The target is an anti-sigma factor antagonist from the bacterial family Thermomonosporaceae. The site is a largely helical surface where hydrophobic side chains lie alongside polar and charged ones, and the binder is a nanobody.

Target sequence: MDFDISLLHHDSCTLLRIQGEIDVVSRARFEESMLGVLDAGQAMIVDMRQVTFCDSTGLNAIVSANRRAAERDVPIALVAPPPRVERVFHITGIDQYVPVYGSVREAIGSFGTPP

Starting nanobody: EVQVVESGGGLVQPGGSLRLSCAASGFTLPFRSYIIGWYRQAPGNQHERVAIITDGLFTLYPDSVKGRFTISRDNAKNTGYLQMNSLKSEDTAVYYCAAVTLRDPDNAYWGQGTQVTVSS

All structures and binding effects here are computed, and none has been tested experimentally. Each variant is built on the working design, the best so far, and compared with it. Substitutions are always in the nanobody.

The first variant combines T54Y and L60V in CDR2 with R103W and D106W in CDR3. Originally, T54 touches target S56, L60 rests on target G93 and Y97, and R103 and D106 form salt bridges with target E21 and R87. By the model's reckoning, this variant is a weaker binder than the start. Tyrosine reaches more of the target, but both salt bridges vanish and valine makes little contact, losses that may outweigh the gain.

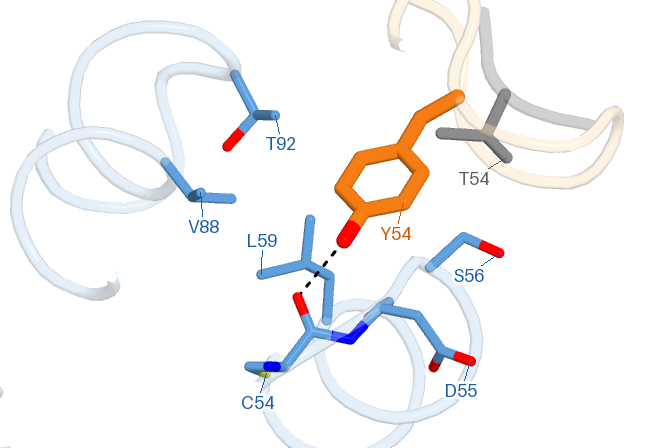
T54Y, with the old side chain in gray, the new one in orange, and target residues including D55, S56, L59 and T92 in blue. Each close-up shows one of several predicted models, with close polar atoms joined by dashes; only those that persist from model to model count as bonds in the text.

P105E replaces a CDR3 proline that lies against target R84, R87 and V88. Owing to this substitution, the complex is predicted to strengthen. Glutamate trades that packing for a salt bridge with target R84, and its negative charge plausibly suits this arginine-bearing helix. P105E joins the working design.

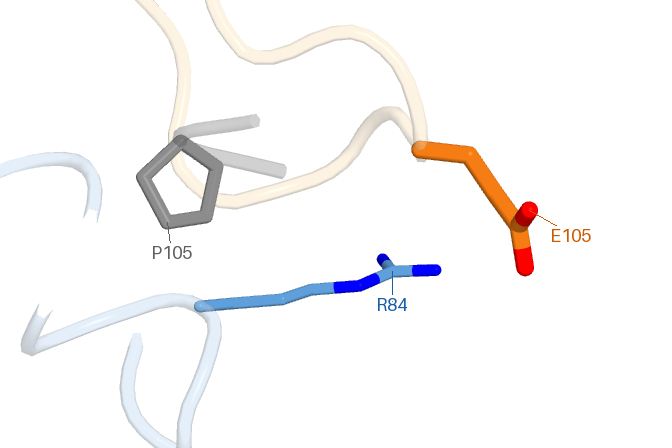
P105E beside target R84, with the old binder laid onto the new pose.

F58G removes a CDR2 ring that contacts target V63. Incorporating it is expected to reduce affinity sharply. Glycine makes no lasting contact, and framework R49 loses its hold on target T92 and Q96. In this design, the ring seems to supply packing that nothing else replaces.

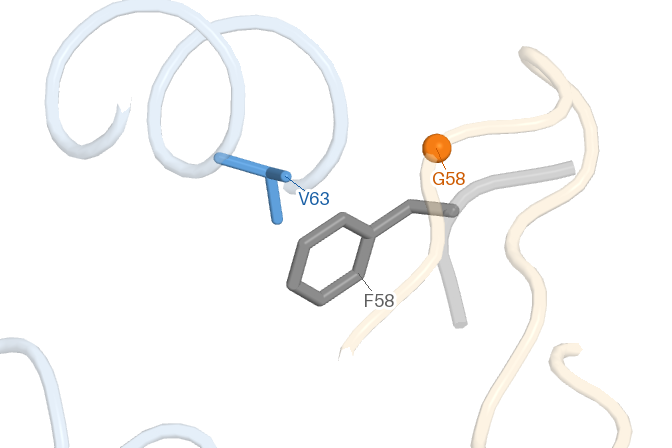
F58G beside target V63.

T54V changes a CDR2 threonine that now only grazes target L59 and N60. In the model, it renders the binder less sticky. Valine makes similarly faint contact, but the binder's neighboring D55 loses its hydrogen bonds to target S56 and N60. Exchanging a hydroxyl for a methyl may unsettle this polar patch.

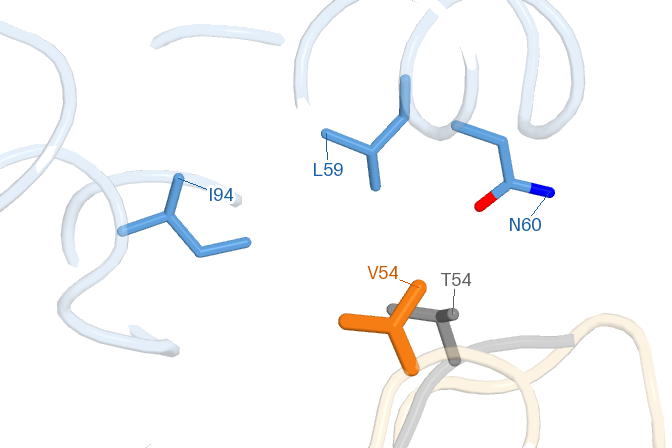
T54V with target L59, N60 and I94.

N107W replaces a CDR3 asparagine that hydrogen-bonds to target R87 and touches target V88. The model rates this variant a weaker binder than the working design. Tryptophan lies against target R87 and I91, but that packing apparently does not repay the lost hydrogen bond.

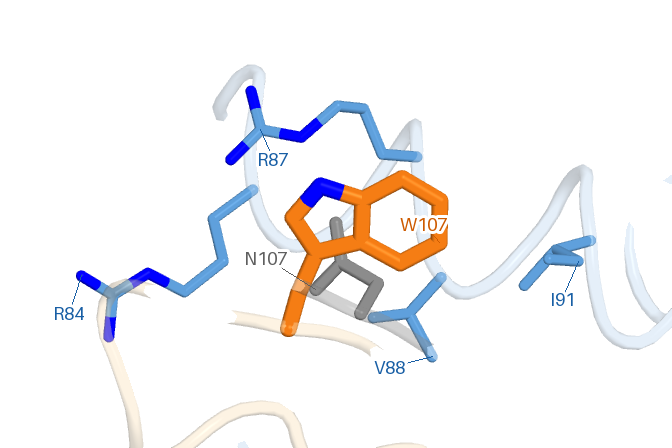
N107W with target R84, R87, V88 and I91.

Next door, A108F enlarges an alanine that just brushes target I91. With this substitution, the modeled complex weakens. The ring settles against target I91 while the binder's V100 loses contact there, suggesting that the two compete for the same surface.

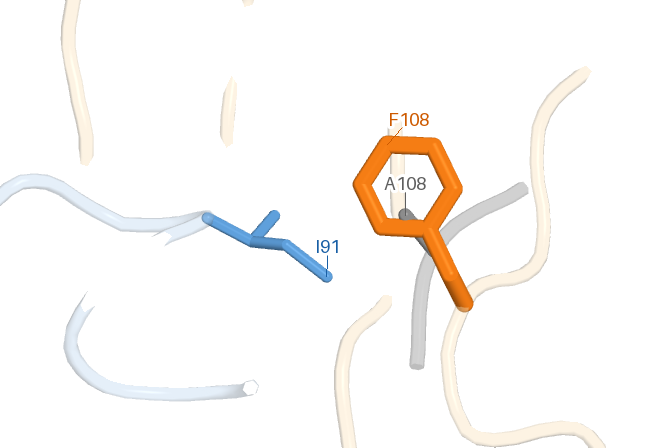
A108F beside target I91.

L60V, now on its own, shortens the CDR2 leucine resting on target I94 and Y97. It is predicted to cut affinity substantially. Valine keeps only the Y97 contact, and the binder's D55 loses its hydrogen bond to target S56. The shorter side chain probably lacks the reach to cover this hydrophobic patch.

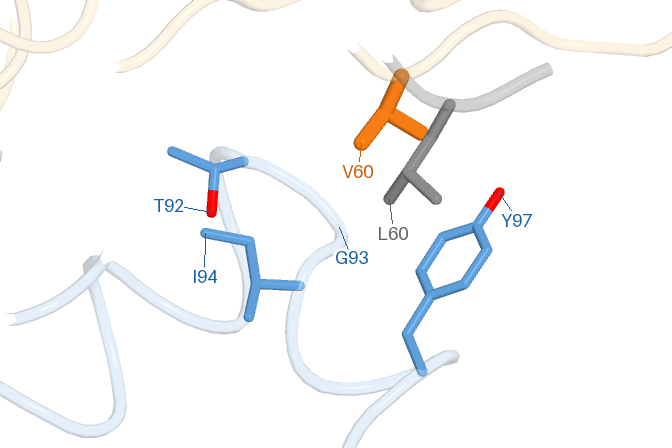
L60V with target T92, G93, I94 and Y97.

I52Y puts an aromatic ring in place of a CDR2 isoleucine that sits against target T92. It leaves the binder far less sticky in the prediction. No reliable bound arrangement emerges, so contacts cannot explain the result, although crowding is a possibility.

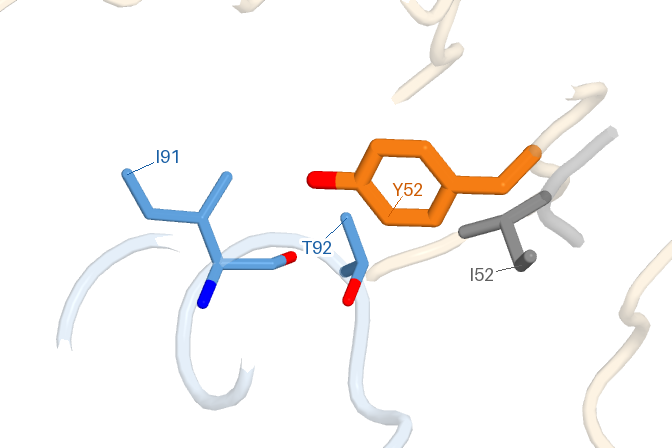
I52Y with target I91 and T92.

L102F changes a CDR3 leucine nestled among target D55, L59, V85 and V88. By the model's estimate, this variant is a stronger binder. Phenylalanine keeps those contacts and also reaches target C54, S56 and F89, so it appears to fill a largely hydrophobic pocket more completely. The working design now carries L102F and P105E.

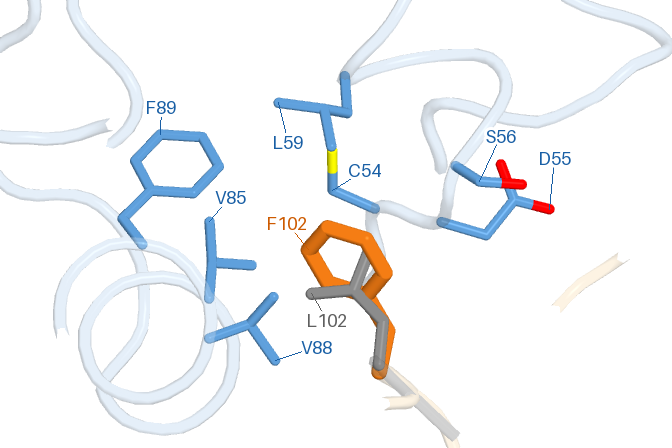
L102F among target C54, D55, S56, L59, V85, V88 and F89.

The next variant joins I52M and L60Y in CDR2 with T101W and N107D in CDR3. Beforehand, I52 touches target T92, L60 touches target Y97, T101 grazes target V88, and N107 hydrogen-bonds to target R87. Owing to these substitutions, the computed complex weakens greatly. Methionine and tryptophan find packing partners, but the nanobody shifts, position 107 loses contact, and framework Y39 and R49 lose their hydrogen bonds to the target backbone. The shift may be the cost, though no single substitution can be blamed.

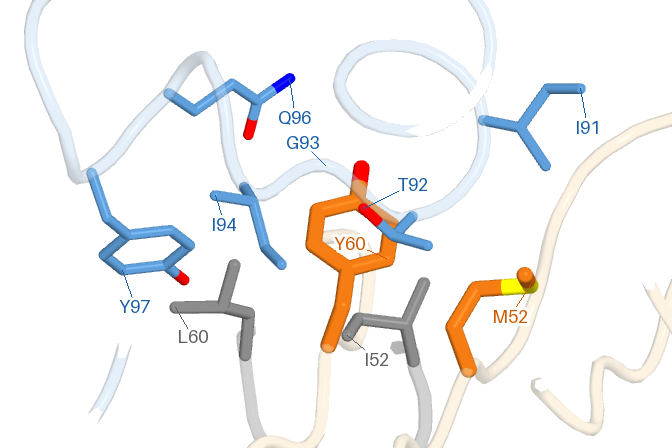
L60Y and I52M with target I91, T92, G93, I94, Q96 and Y97.

S33E, D55S, L60F and R103Y span all three CDRs. S33 skims target S56, the binder's D55 hydrogen-bonds to target S56 and N60, L60 meets target Y97, and R103 forms a salt bridge with target D55. Incorporating the set is expected to leave affinity about the same, and it is not kept. Serine retains the bond to target N60, phenylalanine covers target V63, I94 and Y97, and tyrosine hydrogen-bonds to target D55. The new contacts may roughly offset those lost.

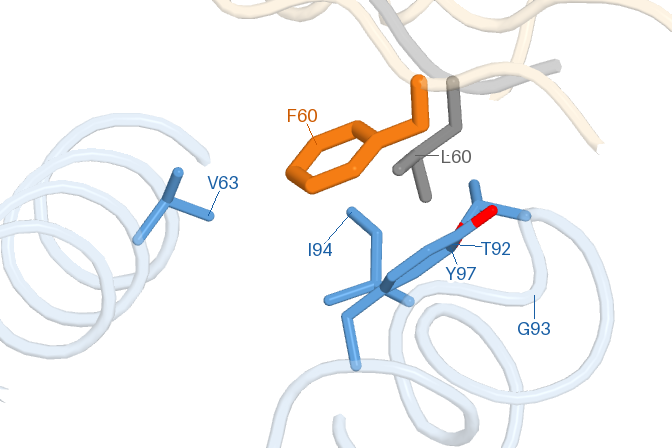
L60F with target V63, T92, G93, I94 and Y97.

A108Y returns to the CDR3 alanine at the edge of target I91. In the model, it renders the binder much less sticky. Tyrosine presses on I91, but the binder's L60 leaves target Y97 and its R103 loses the salt bridge to target D55. As with phenylalanine, a ring here seems to gain local contact at the expense of contacts elsewhere.

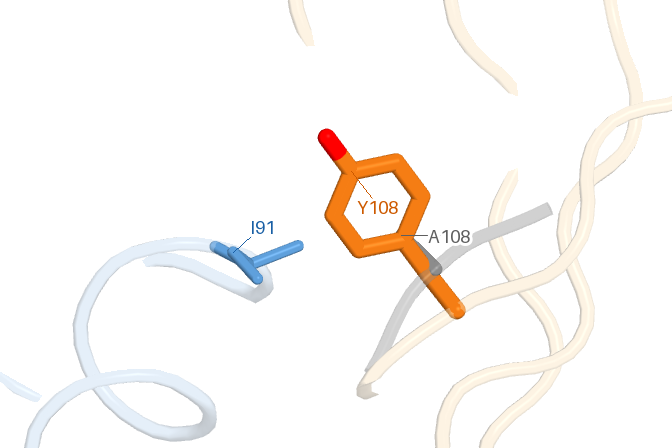
A108Y beside target I91.

F102Q puts a polar amide in place of the CDR3 ring that contacts target L59, V85, V88 and F89, among others. The model judges this variant a weaker binder. Glutamine hydrogen-bonds to the backbone of target C54 but misses target L59 and F89, consistent with a pocket that prefers a hydrophobic occupant.

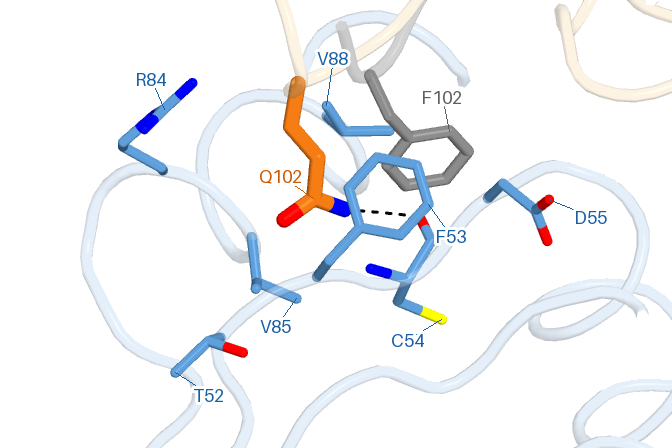
F102Q with target residues including F53, C54, R84, V85 and V88.

T101V removes the hydroxyl from the adjacent threonine, which has only glancing contact with target V88. With this change, the complex is predicted to weaken. Valine meets target F53 and D55, while the binder's F102 loses target D55 and S56 and its L60 loses target Y97. The new contact may draw CDR3 away from a better position.

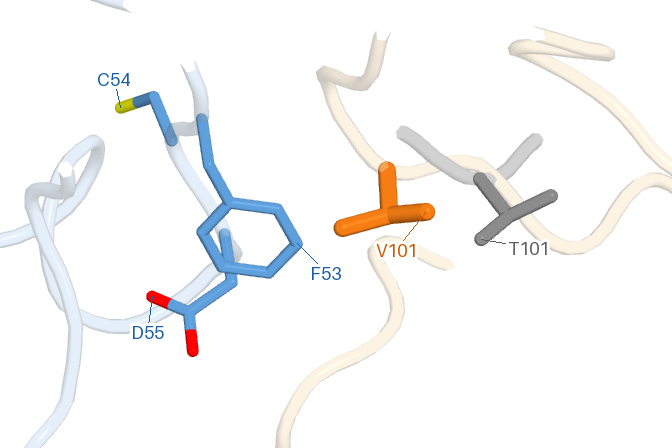
T101V with target F53, C54 and D55.

L57G strips the side chain from a CDR2 leucine that makes no consistent contact with the target. It is not expected to alter affinity appreciably. Glycine also stays clear of the target, which probably explains the indifference. The working design keeps its leucine.

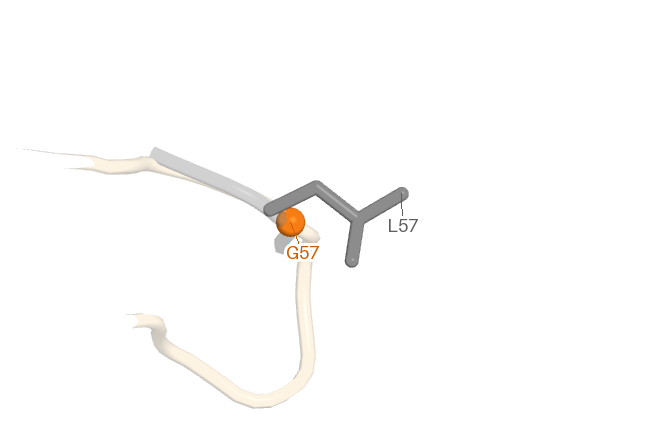
L57G, with no target residue close enough to be drawn.

F58G is now tried with F102 in place, where the CDR2 ring at 58 touches target V63 and Y97. It makes the modeled binder far less sticky. Glycine only skims target N60 and V63, and the binder's V100 loses target V88 and T92. Removing the ring alone appears to loosen packing beyond its own loop.

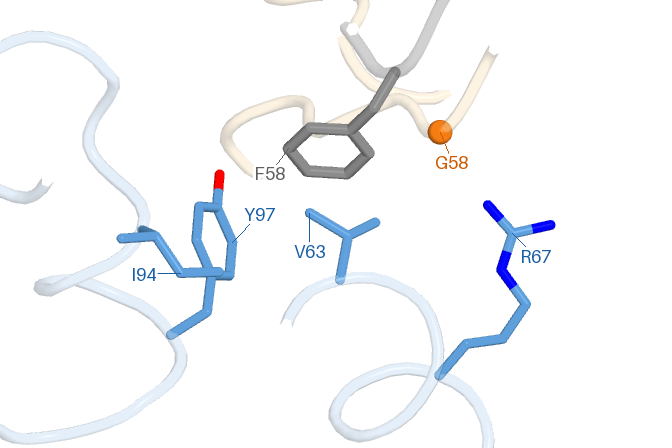
F58G with target V63, R67, I94 and Y97.

Another variant pairs I52L and D55G in CDR2 with E105F and A108R in CDR3. I52 rests on target T92 and the binder's D55 bonds to target S56 and N60, while E105 and A108 now lightly touch target R87 and I91, respectively. By the model's reckoning, this is a much weaker binder. It yields no dependable bound structure, leaving the cause unresolved.

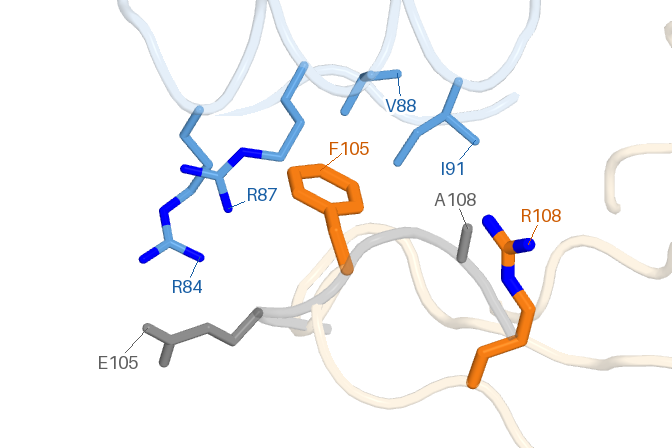
E105F and A108R with target R84, R87, V88 and I91.

S33E in CDR1 next accompanies V100P, F102Y and R103Y in CDR3. S33 grazes target S56, V100 contacts target V88, I91 and T92, F102 fills its pocket, and R103 pairs with target D55. With these substitutions, the predicted complex stays about as strong as before. Y102 moves toward target T52 and hydrogen-bonds to its backbone, and the binder's D55 gains a salt bridge with target R27, but its N107 lets go of target R87 and V88. The exchanges seem to balance, and the working design stands.

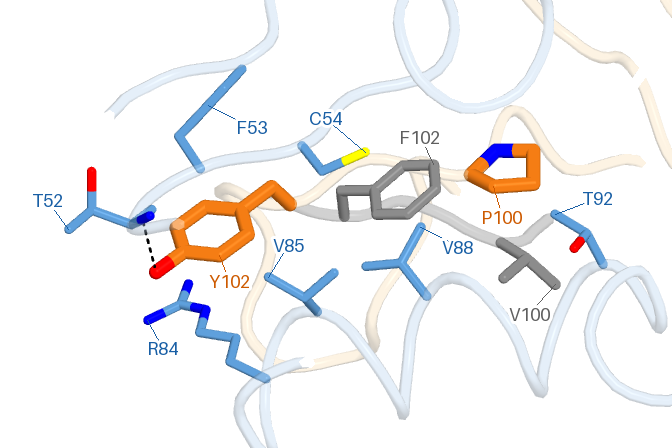
F102Y and V100P with target residues including T52, F53, R84, V85 and T92.

F58G in CDR2 is then combined with F102L, R103Y and E105P in CDR3, restoring the starting residues at 102 and 105. Going in, F58 lies on target V63 and Y97, F102 occupies its pocket, R103 contacts target F53 and D55, and E105 brushes target R87. Incorporating all four is predicted to boost affinity, and this becomes the working design. Y103 hydrogen-bonds to target S56, L102 contacts target D55, S56, R84, V85 and V88, and P105 rests against target R84 and R87. G58 scarcely reaches the target. A reseated CDR3 may make the ring at 58 dispensable, but the gain belongs to the combination.

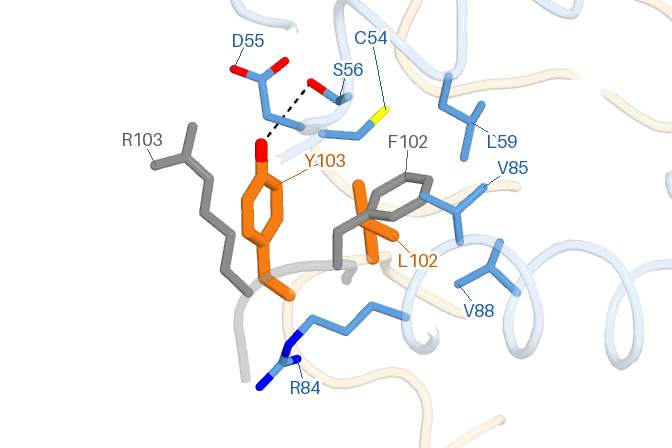
F102L and R103Y with target residues including D55, S56, R84, V85 and V88.

That variant is the best overall. It differs from the start only by F58G and R103Y, yet is predicted to bind far better, with a confidently modeled interface.

Final nanobody: EVQVVESGGGLVQPGGSLRLSCAASGFTLPFRSYIIGWYRQAPGNQHERVAIITDGLGTLYPDSVKGRFTISRDNAKNTGYLQMNSLKSEDTAVYYCAAVTLYDPDNAYWGQGTQVTVSS

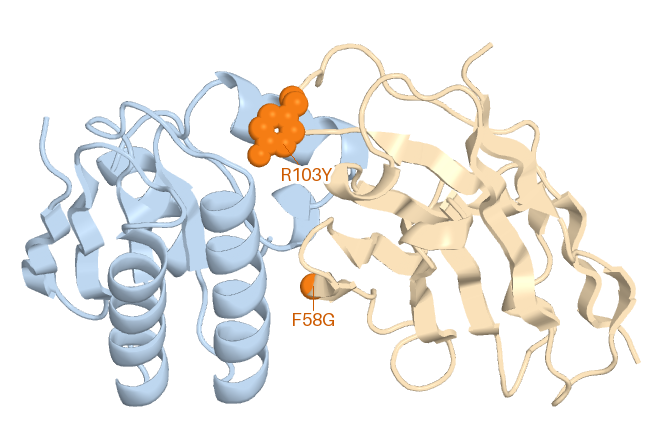
The whole final complex, with the target in pale blue, the binder in pale orange, and side chains that differ from the start as orange spheres.

Against this target, the predictions favor hydrophobic side chains of well-matched size at the center of the interface. The binder's I35, I52 and V100 together cover target L59, V88, I91, T92 and I94, with framework Y39 and R49 alongside. Position 60 needs enough reach for target V63, I94 and Y97: leucine serves, and phenylalanine is tolerated in one combination. Position 102 favors leucine or phenylalanine against target V85 and V88, depending on the surrounding sequence.

Around that center, the predictions favor polar partners. The binder's T54, D55 and Y103 supply hydrogen bonds to the patch formed by target S56 and N60, and its acidic D106 pairs with target R87. Position 105 can meet target R84 through either glutamate's charge or proline's packing.

The substitutions to avoid, on these predictions, are valine at 54, 60 or 101, glutamine at 102, tyrosine at 52, tryptophan at 107 and aromatic rings at 108. Removing the ring at 58 is strongly disfavored on its own, and glycine is favored there only in the combination that includes L102, Y103 and P105.